The starting design is a 124-residue nanobody modelled against a putative phage tail fiber protein S from Pseudomonadota. All structures and affinity outcomes here come from computation, not from experiment.

Target sequence: MPLTVDIKWREQYASSALNRKLAGVLDPGIYWGFAVAPGGGLNVRVFEGADPDYPVSVAVVERDGYSMTVRLDTDETVPILAPGTWHIVLEGSYIVGQDTSAALKAVPSPAPHHVVLAKVVVPEGAAAITTGMISAVGRSEAHPALHVARMVTMVTSLTESLIDARARLTNLERWAQAAGFDPATMY

Starting nanobody: QVQLVESGGGLVQPGGSLRLSCAASGFTDSINTMAWFRQAPGKEREGVSWLRIRGDKATYVDSVKDRFTISRHNANNTVYLQMNMLKPEDTAIYYCAALRFLRGGSPYLVEFYWGQGTQVTVSS

A model of the two together, with the target as the first chain:
């Protein structure tokens, strides 16, 4: 069978081709940061990274077949327009031939392409968002791709089985030596 | 466990300047951000400025950008708000806040510690 090498010298990639190379590796969701806090009045503030060594929030947004890495490197205010149940979401947009964009917004009902940061429940008559109104319910944490998670499970199971098989083989060899058989010559 | 004490408020004429101070005690390494909020008469408390403790990155709401400067002095654990070109609409009680970003349990929420506030009045 002829061998094929799938990388070429001086290769250019369309955005869709680069997206396909990452399929199954980077699931959509929050990888780091995007902390949500009261911003004063009927506003929330979304922050870059909680760790001073990593002061950038990172998420992956999937929309219309495109996987977009979105970074937040400074804090942003998101207004809440009315009482009710709201979700703070990250929305991305990529349209071929146009600029890529991302926005933080408050929506009453997240769409499937949204990355949810927090749920905010604003009572009637509330003058300000408080910490108690904000929860992580529905927050879209990124997970390992299913294939990676299955591979980790399989490797762990095989490792345990191999350890057991080696232990049993060692016991069998001890038994054979006690019975006068040389393990090095046994067939 | 974190205690914040504001000072430096007062009466000033339009176009004038004030510097607010916030002395922090009981401070832990888990505090990521110091902030100033204000509450004008008849209005809700609103954010004004935020300072990242590490790296000294400052951010501001648009209404005070280029007029206010948040800073800190490492030696005395004090955060400042320099307010220049003050306007009557800047009249408010100014509150210092310390923000702790929660890393476990409720992993991306922020815990607030508040000072008692200091009055700033801008009038002719």
């Amino acid at each position: 069978m002829p061998l094929t090498v799938d990388i070429k010298w001086r290769e250019q990639y369309a955005s869709s081709a680069l997206n396909r190379k990452l399929a199954g590796v980077l699931d959509p969701g929050i990888y780091w940061g995007f902390a949500v806090a009261p911003g004063g009045g009927l506003n929330v503030r979304v922050f870059e990274g909680a760790d001073p060594d990593y002061p950038v929030s990172v998420a992956v947004v999937e929309r219309d077949g495109y996987s977009m890495t979105v970074r937040l490197d400074t804090d942003e205010t998101v207004p809440i327009l009315a009482p009710g149940t709201w979700h703070i979401v990250l929305e991305g947009s990529y349209i071929v031939g146009q600029d890529t964009s991302a926005a933080l917004k408050a929506v009453p009902s997240p769409a499937p392409h949204h990355v949810v940061l927090a749920k905010v429940v604003v009572p009637e008559g509330a003058a300000a968002i408080t910490t108690g109104m904000i929860s992580a319910v529905g927050r879209s944490e990124a997970h390992p791709a299913l294939h990676v998670a299955r591979m980790v499970t399989m490797v762990t199971s095989l490792t345990e089985s191999l350890i057991d098989a080696r232990a049993r083989l060692t016991n069998l060899e001890r038994w054979a030596q006690a019975a006068g058989f040389d393990p090095a010559t046994m067939y | 466990q974190v205690q914040l004490v504001e000072s430096g408020g007062g009466l000033v004429q339009p176009g004038g300047s004030l510097r607010l101070s916030c002395a922090a005690s009981g401070f832990t390494d888990s505090i990521n951000t110091m902030a100033w909020f204000r509450q004008a008469p008849g209005k809700e408390r609103e954010g004004v400025s935020w300072l990242r403790i590490r790296g000294d990155k400052a951010t501001y709401v648009d209404s005070v950008k280029d007029r206010f400067t948040i800073s800190r002095h490492n030696a005395n654990n004090t955060v400042y708000l320099q307010m220049n070109m003050l306007k009557p609409e800047d009249t408010a009680i100014y509150y210092c806040a310390a923000l702790r970003f929660l890393r476990g349990g409720s992993p991306y929420l922020v815990e607030f510690y508040w000072g008692q506030g200091t009055q700033v009045t801008v009038s002719s």

Numbering is sequential along each chain, without an antibody scheme. The nanobody lays its framework against a glycine-rich stretch of the target: Phe37 covers target Gly39 and Gly40, while Arg45 and Gly47 form backbone hydrogen bonds with target Gly41 and Gly39. The binder's Trp50, Arg52, Leu99 and Phe101 surround target Phe47. CDR2 also meets the acidic target residues Glu48 and Asp75, and CDR3 reaches target Ala37 and Pro38.

The first candidate combines W50F, R54I, Y108S and L109W. In CDR2, Trp50 rests on target Arg45 and Phe47, and Arg54 on Pro52. In CDR3, Tyr108 grazes target Val36 and Arg139, and Leu109 grazes Val36 and Ile134. Predicted affinity decreases. The complex cannot be modelled reliably, and no single edit can be blamed. The starting design remains the incumbent, the best so far, on which the next candidate is built.

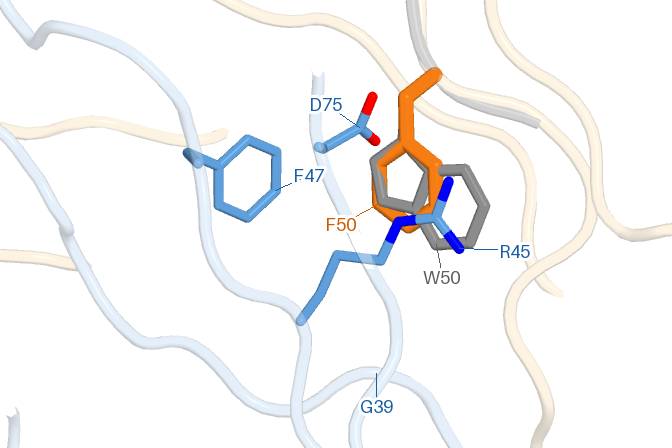
W50F, overlaid on the earlier pose, with the old side chain in gray, the new one in orange and target Gly39, Arg45, Phe47 and Asp75 in blue. Only one of the repeated predictions is pictured each time, with dashes for its possible hydrogen bonds; the discussion ignores those that don't recur across predictions.

P107G replaces a CDR3 proline that has no lasting contact with the target. The edit is expected to enhance affinity and is carried forward. Gly107 makes no stable contact either, so the effect is probably indirect: removing proline's backbone constraint may let neighboring residues settle against the target.

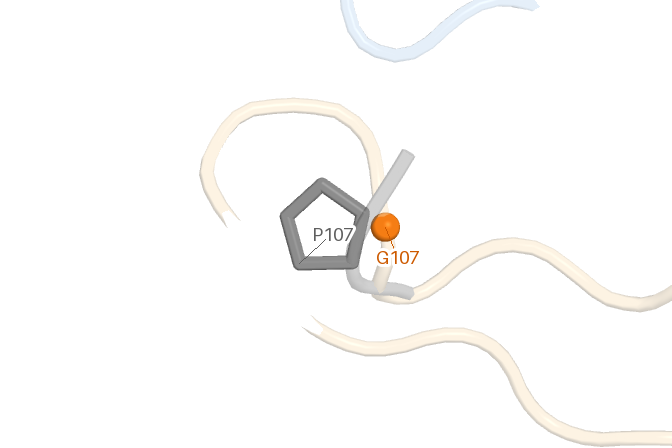
P107G, with no target residue near enough to be drawn.

The next candidate carries R54K, L99I, G105R and Y108G. Arg54 lies on target Pro52, Leu99 lies on Phe47, and Gly105 only brushes Glu141. In this incumbent, Tyr108 leans on target Arg139 and forms a backbone hydrogen bond with Val36. The result is a predicted gain, and all four edits enter the incumbent. Lys54 and Ile99 keep their predecessors' partners, Arg105 has no persistent contact, and Gly108 keeps the backbone bond without the Arg139 packing. The binder's Phe112 also trades target Ala37 for Thr131. Credit cannot be divided among the edits, but the bond to Val36 evidently needs no side chain.

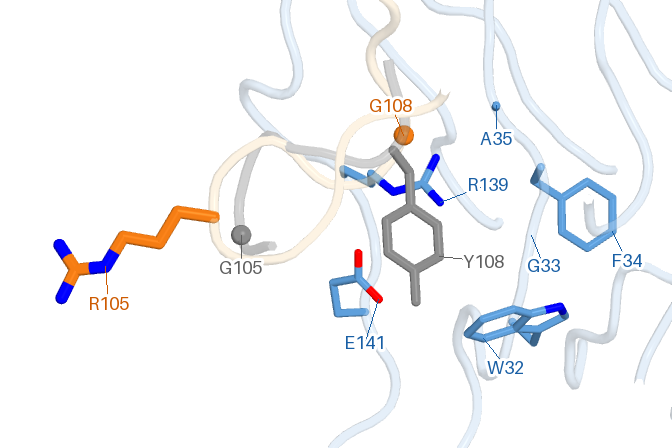
Y108G and G105R beside target Trp32, Gly33, Phe34, Ala35, Arg139 and Glu141.

L109H alters a leucine that now sits against target Ile134, Ser135 and Ala136. A large predicted loss follows, and no dependable pose emerges. This largely nonpolar patch probably suits a branched aliphatic side chain better than a flat, polar ring.

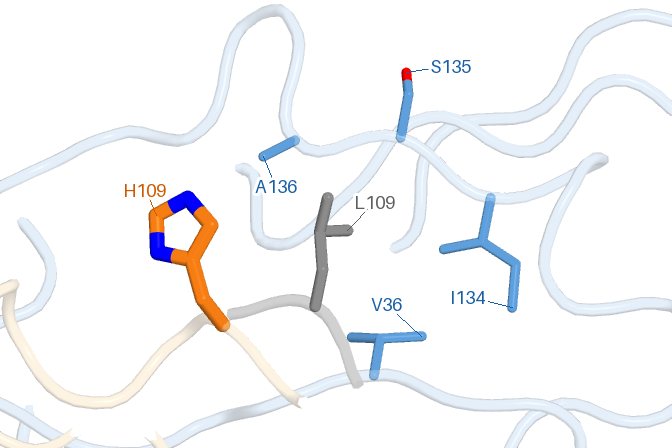
L109H with target Val36, Ile134, Ser135 and Ala136.

I99P changes a CDR3 residue that presses on target Phe47. It is expected to reduce affinity sharply, and the binder's placement becomes uncertain. Leucine and isoleucine both reach the target ring, whereas proline is shorter and lacks a backbone NH, so it may disturb both the packing and the base of the loop.

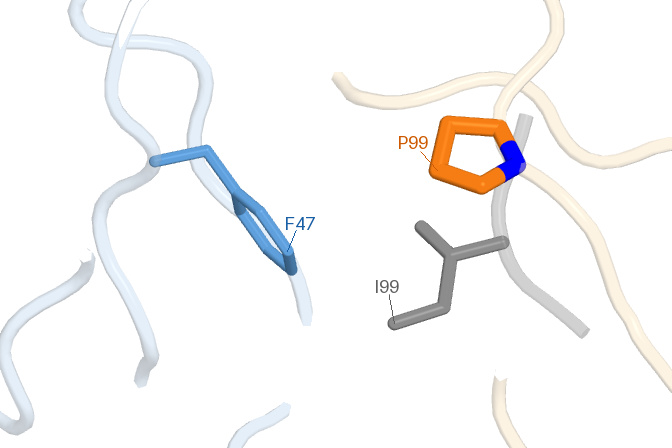
I99P next to target Phe47.

F112W enlarges the aromatic residue that contacts target Pro38 and Thr131. Predicted affinity falls steeply, with no trustworthy model of the complex. The indole may simply be too large for the space beside Pro38.

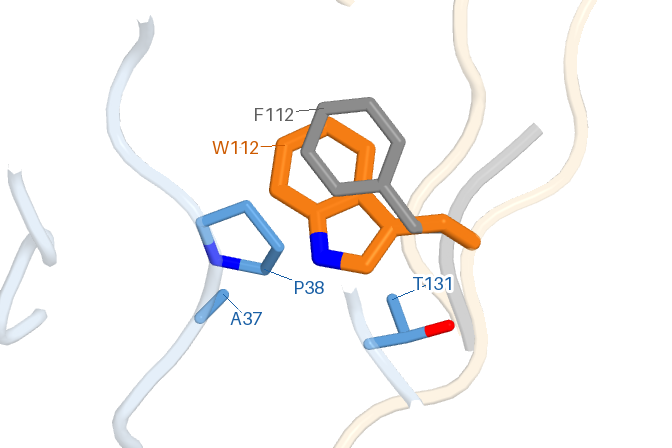
F112W with target Ala37, Pro38 and Thr131.

R52K exchanges one basic residue for another in CDR2, where Arg52 packs against target Phe47 and Asp75 and forms salt bridges with Glu48 and Asp75. The predicted loss is large. Lys52 keeps the bridge to Asp75 but only packs against Glu48 and leaves Phe47. Among other shifts, the binder's Thr59 loses its hydrogen bond to target Asp75 and forms one with target Arg45. Charge alone appears insufficient, probably because arginine's broad, flat guanidinium group can span both acids while lying against the ring.

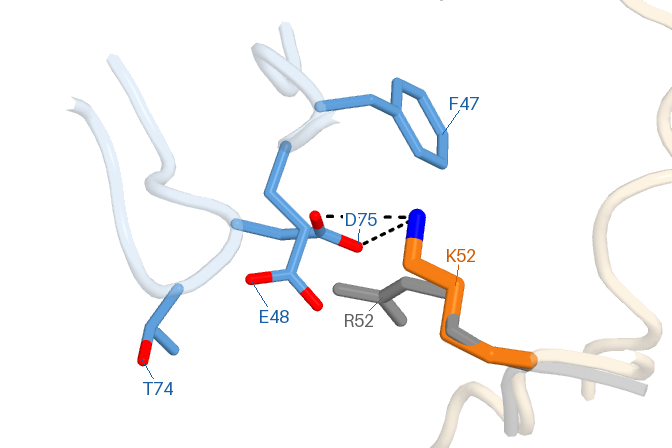
R52K among target Phe47, Glu48, Thr74 and Asp75.

R103K makes the same exchange in CDR3, at an arginine that only skims target Trp32. Predicted affinity is essentially unchanged, and the incumbent stands. Lys103 finds no regular partner, and the binder's Asn32 slips off target Ala50. Position 103 seems too peripheral for the choice between these side chains to matter.

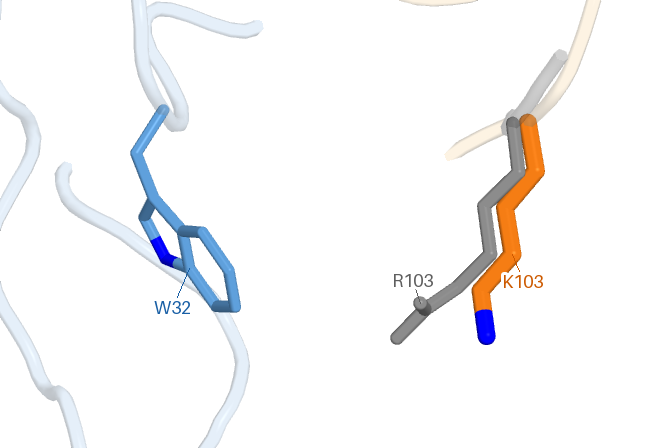
R103K near target Trp32.

F101Q puts an amide in place of the ring that covers target Ala35, Phe47 and Ala50. This is expected to reduce affinity greatly, and the candidate cannot be placed with confidence. Glutamine is probably a poor match for a surface of methyl groups and an aromatic ring, which offers its polar end little to bond with.

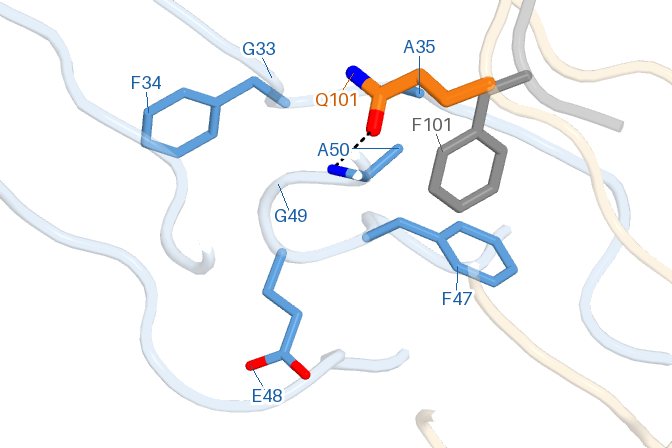
F101Q with target Ala35, Phe47, Ala50 and their neighbors.

W50K, G108W, L109W and V110Y are applied together. Trp50 contacts target Arg45 and Phe47, Gly108 bonds to the Val36 backbone, Leu109 covers Ile134 to Ala136, and Val110 rests on Ala37. The outcome is a large predicted loss, without a reliable pose. A positive charge beside target Arg45 and crowding along CDR3 are both plausible causes, but their effects cannot be separated.

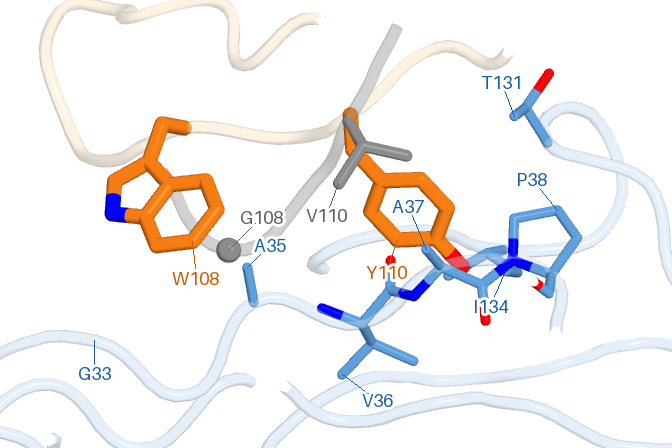
V110Y and G108W, overlaid on the earlier pose, near target Ala35, Val36, Ala37, Pro38 and Thr131.

R52S shortens the arginine that links target Phe47, Glu48 and Asp75. Predicted affinity decreases, though less than with lysine. Ser52 hydrogen-bonds to Glu48, but the salt bridges disappear, and the binder's Phe37 and Glu44 lose their packing on target Gly40 and Gly41. The binder's Thr33 now meets target Phe47. Neither replacement reproduces arginine's combination of packing and charge pairing, which likely explains both losses; the contacts do not settle why serine fares better.

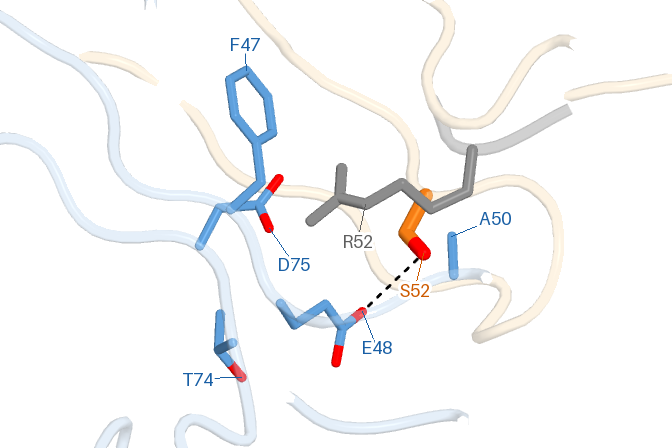
R52S with target Phe47, Glu48, Ala50, Thr74 and Asp75.

T33S removes a methyl group from a CDR1 residue at the fringe of target Phe47. The edit is expected to reduce affinity. Ser33 touches the ring just as lightly, but the binder's Arg52 loses its Phe47 packing and Asp75 salt bridge, picking up packing on Glu48 and a hydrogen bond to the backbone of target Pro55. Thr33 may therefore matter mainly by holding Arg52 in position.

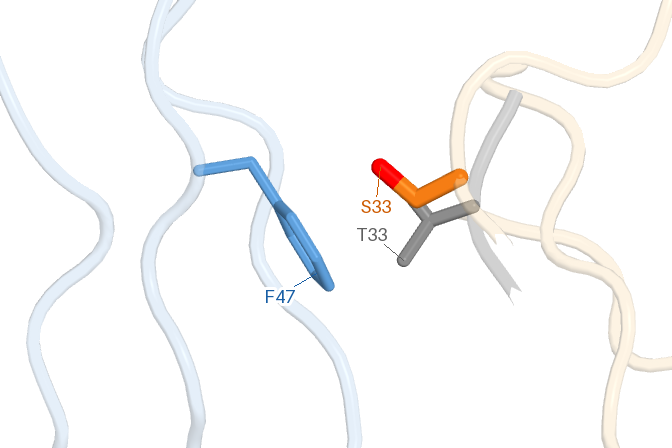
T33S beside target Phe47.

W50S strips away the indole that lies against target Arg45 and Phe47. Predicted affinity drops markedly, and no credible pose is found. With the position now tested alone, the likely reading is that a broad ring is needed to cover these two side chains, and serine leaves a gap.

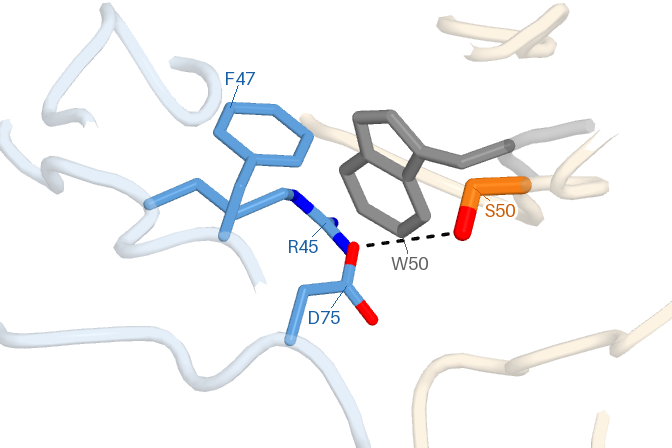
W50S with target Arg45, Phe47 and Asp75.

L109F places an aromatic ring where leucine meets target Ile134, Ser135 and Ala136. It brings a large predicted loss. Phe109 retains only Ala136, the binder's Gly108 loses its backbone bond to target Val36, and Phe112 moves from target Thr131 to Ala37. Together with the histidine result, this suggests that the site demands leucine's shape as well as a nonpolar surface.

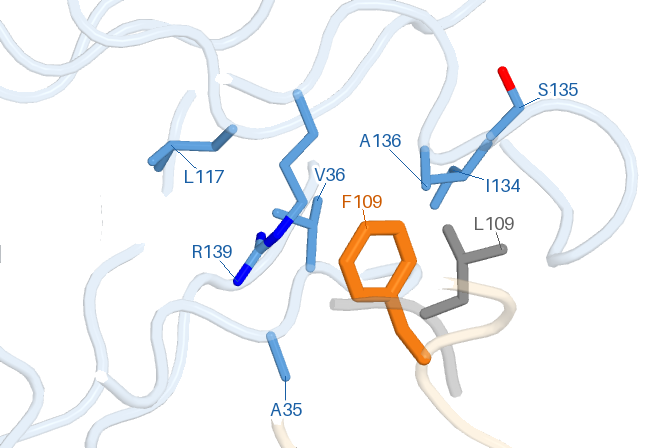
L109F with target Val36, Leu117, Ile134, Ser135, Ala136 and Arg139.

F112M substitutes a flexible, sulfur-containing chain for the ring on target Pro38 and Thr131. Predicted affinity increases, and this candidate becomes the incumbent. Met112 keeps Pro38 and gives up Thr131, so added contacts do not explain the gain. A slimmer side chain may fit with less strain, which would agree with the loss predicted for tryptophan.

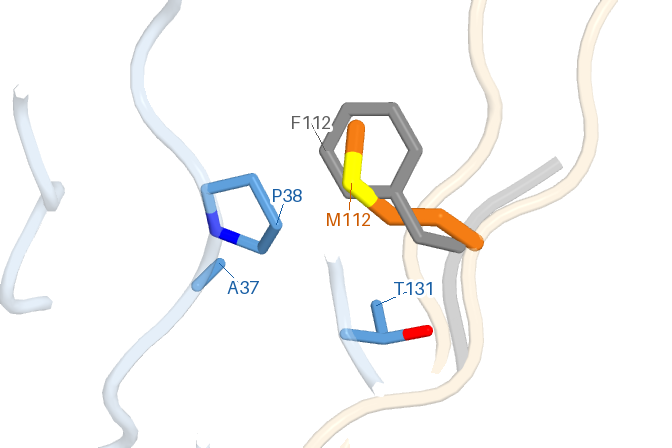
F112M with target Ala37, Pro38 and Thr131.

Another candidate combines N32R, R52Y, G108M and V110E. Asn32 lightly touches target Ala50, Arg52 joins Phe47, Glu48 and Asp75, Gly108 bonds to the Val36 backbone, and Val110 sits on Ala37. The set is expected to reduce affinity severely, and the pose is too uncertain to interpret. Removing Arg52 fits the earlier losses there, and a carboxylate against target Ala37 may add a penalty, but neither edit is isolated.

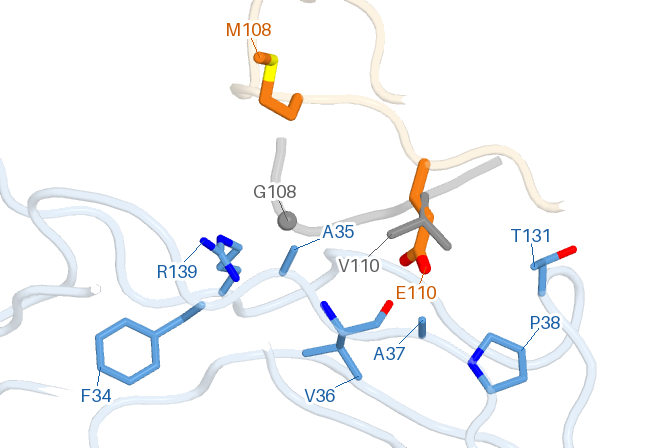
G108M and V110E, overlaid on the earlier pose, near target Ala35, Val36, Ala37, Pro38 and Arg139.

G108L adds a side chain to the residue whose backbone bonds to target Val36. The predicted loss is large. Leu108 packs on target Gly33 and Ala35, but the hydrogen bond is gone and the binder's Leu109 leaves target Ile134. Size alone is an unlikely cause, since tyrosine supported the same bond while leaning on Arg139. Leucine's different packing probably pulls the loop out of register.

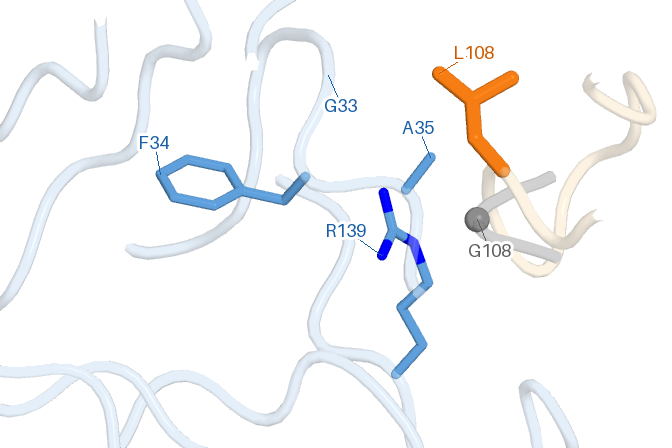
G108L with target Gly33, Phe34, Ala35 and Arg139.

The best design overall carries R54K, L99I, G105R, P107G, Y108G and F112M. Its interface is modelled with confidence, and it represents a large predicted gain in affinity over the start.

Final nanobody: QVQLVESGGGLVQPGGSLRLSCAASGFTDSINTMAWFRQAPGKEREGVSWLRIKGDKATYVDSVKDRFTISRHNANNTVYLQMNMLKPEDTAIYYCAAIRFLRGRSGGLVEMYWGQGTQVTVSS

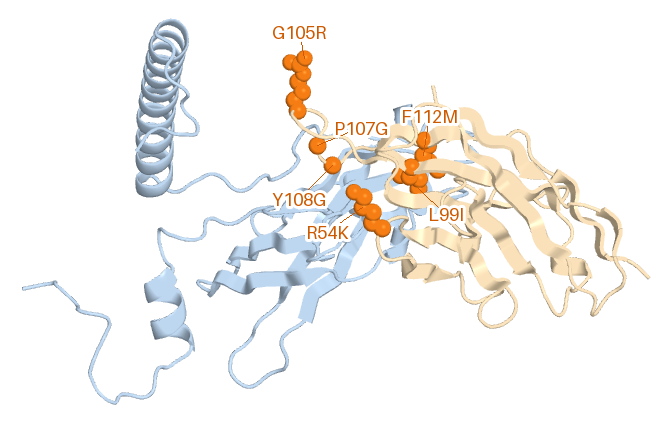
The final complex, with the target in pale blue, the binder in pale orange and side chains that differ from the start as orange spheres.

For this target, the predictions favor a binder that encloses target Phe47 with a broad aromatic residue at 50, an aliphatic one at 99 and phenylalanine at 101. They favor arginine at 52 to bridge target Glu48 and Asp75, apparently supported by Thr33 and flanked by the binder's Lys57 and Thr59. The framework contacts with target Gly39 to Gly41 persist in the final design, although no edit tests them directly.

Along CDR3, the preferred arrangement is glycine at 107, a backbone bond from 108 to target Val36, leucine at 109 against target Ile134 to Ala136, and methionine at 112 on target Pro38, while position 103 accepts arginine or lysine. The predictions disfavor serine at 33 or 50, lysine or serine at 52, proline at 99, glutamine at 101, leucine at 108, rings at 109 and tryptophan at 112. Side chains that preserve the backbone pairing and fit the available space fare better than those that merely add bulk or retain a charge.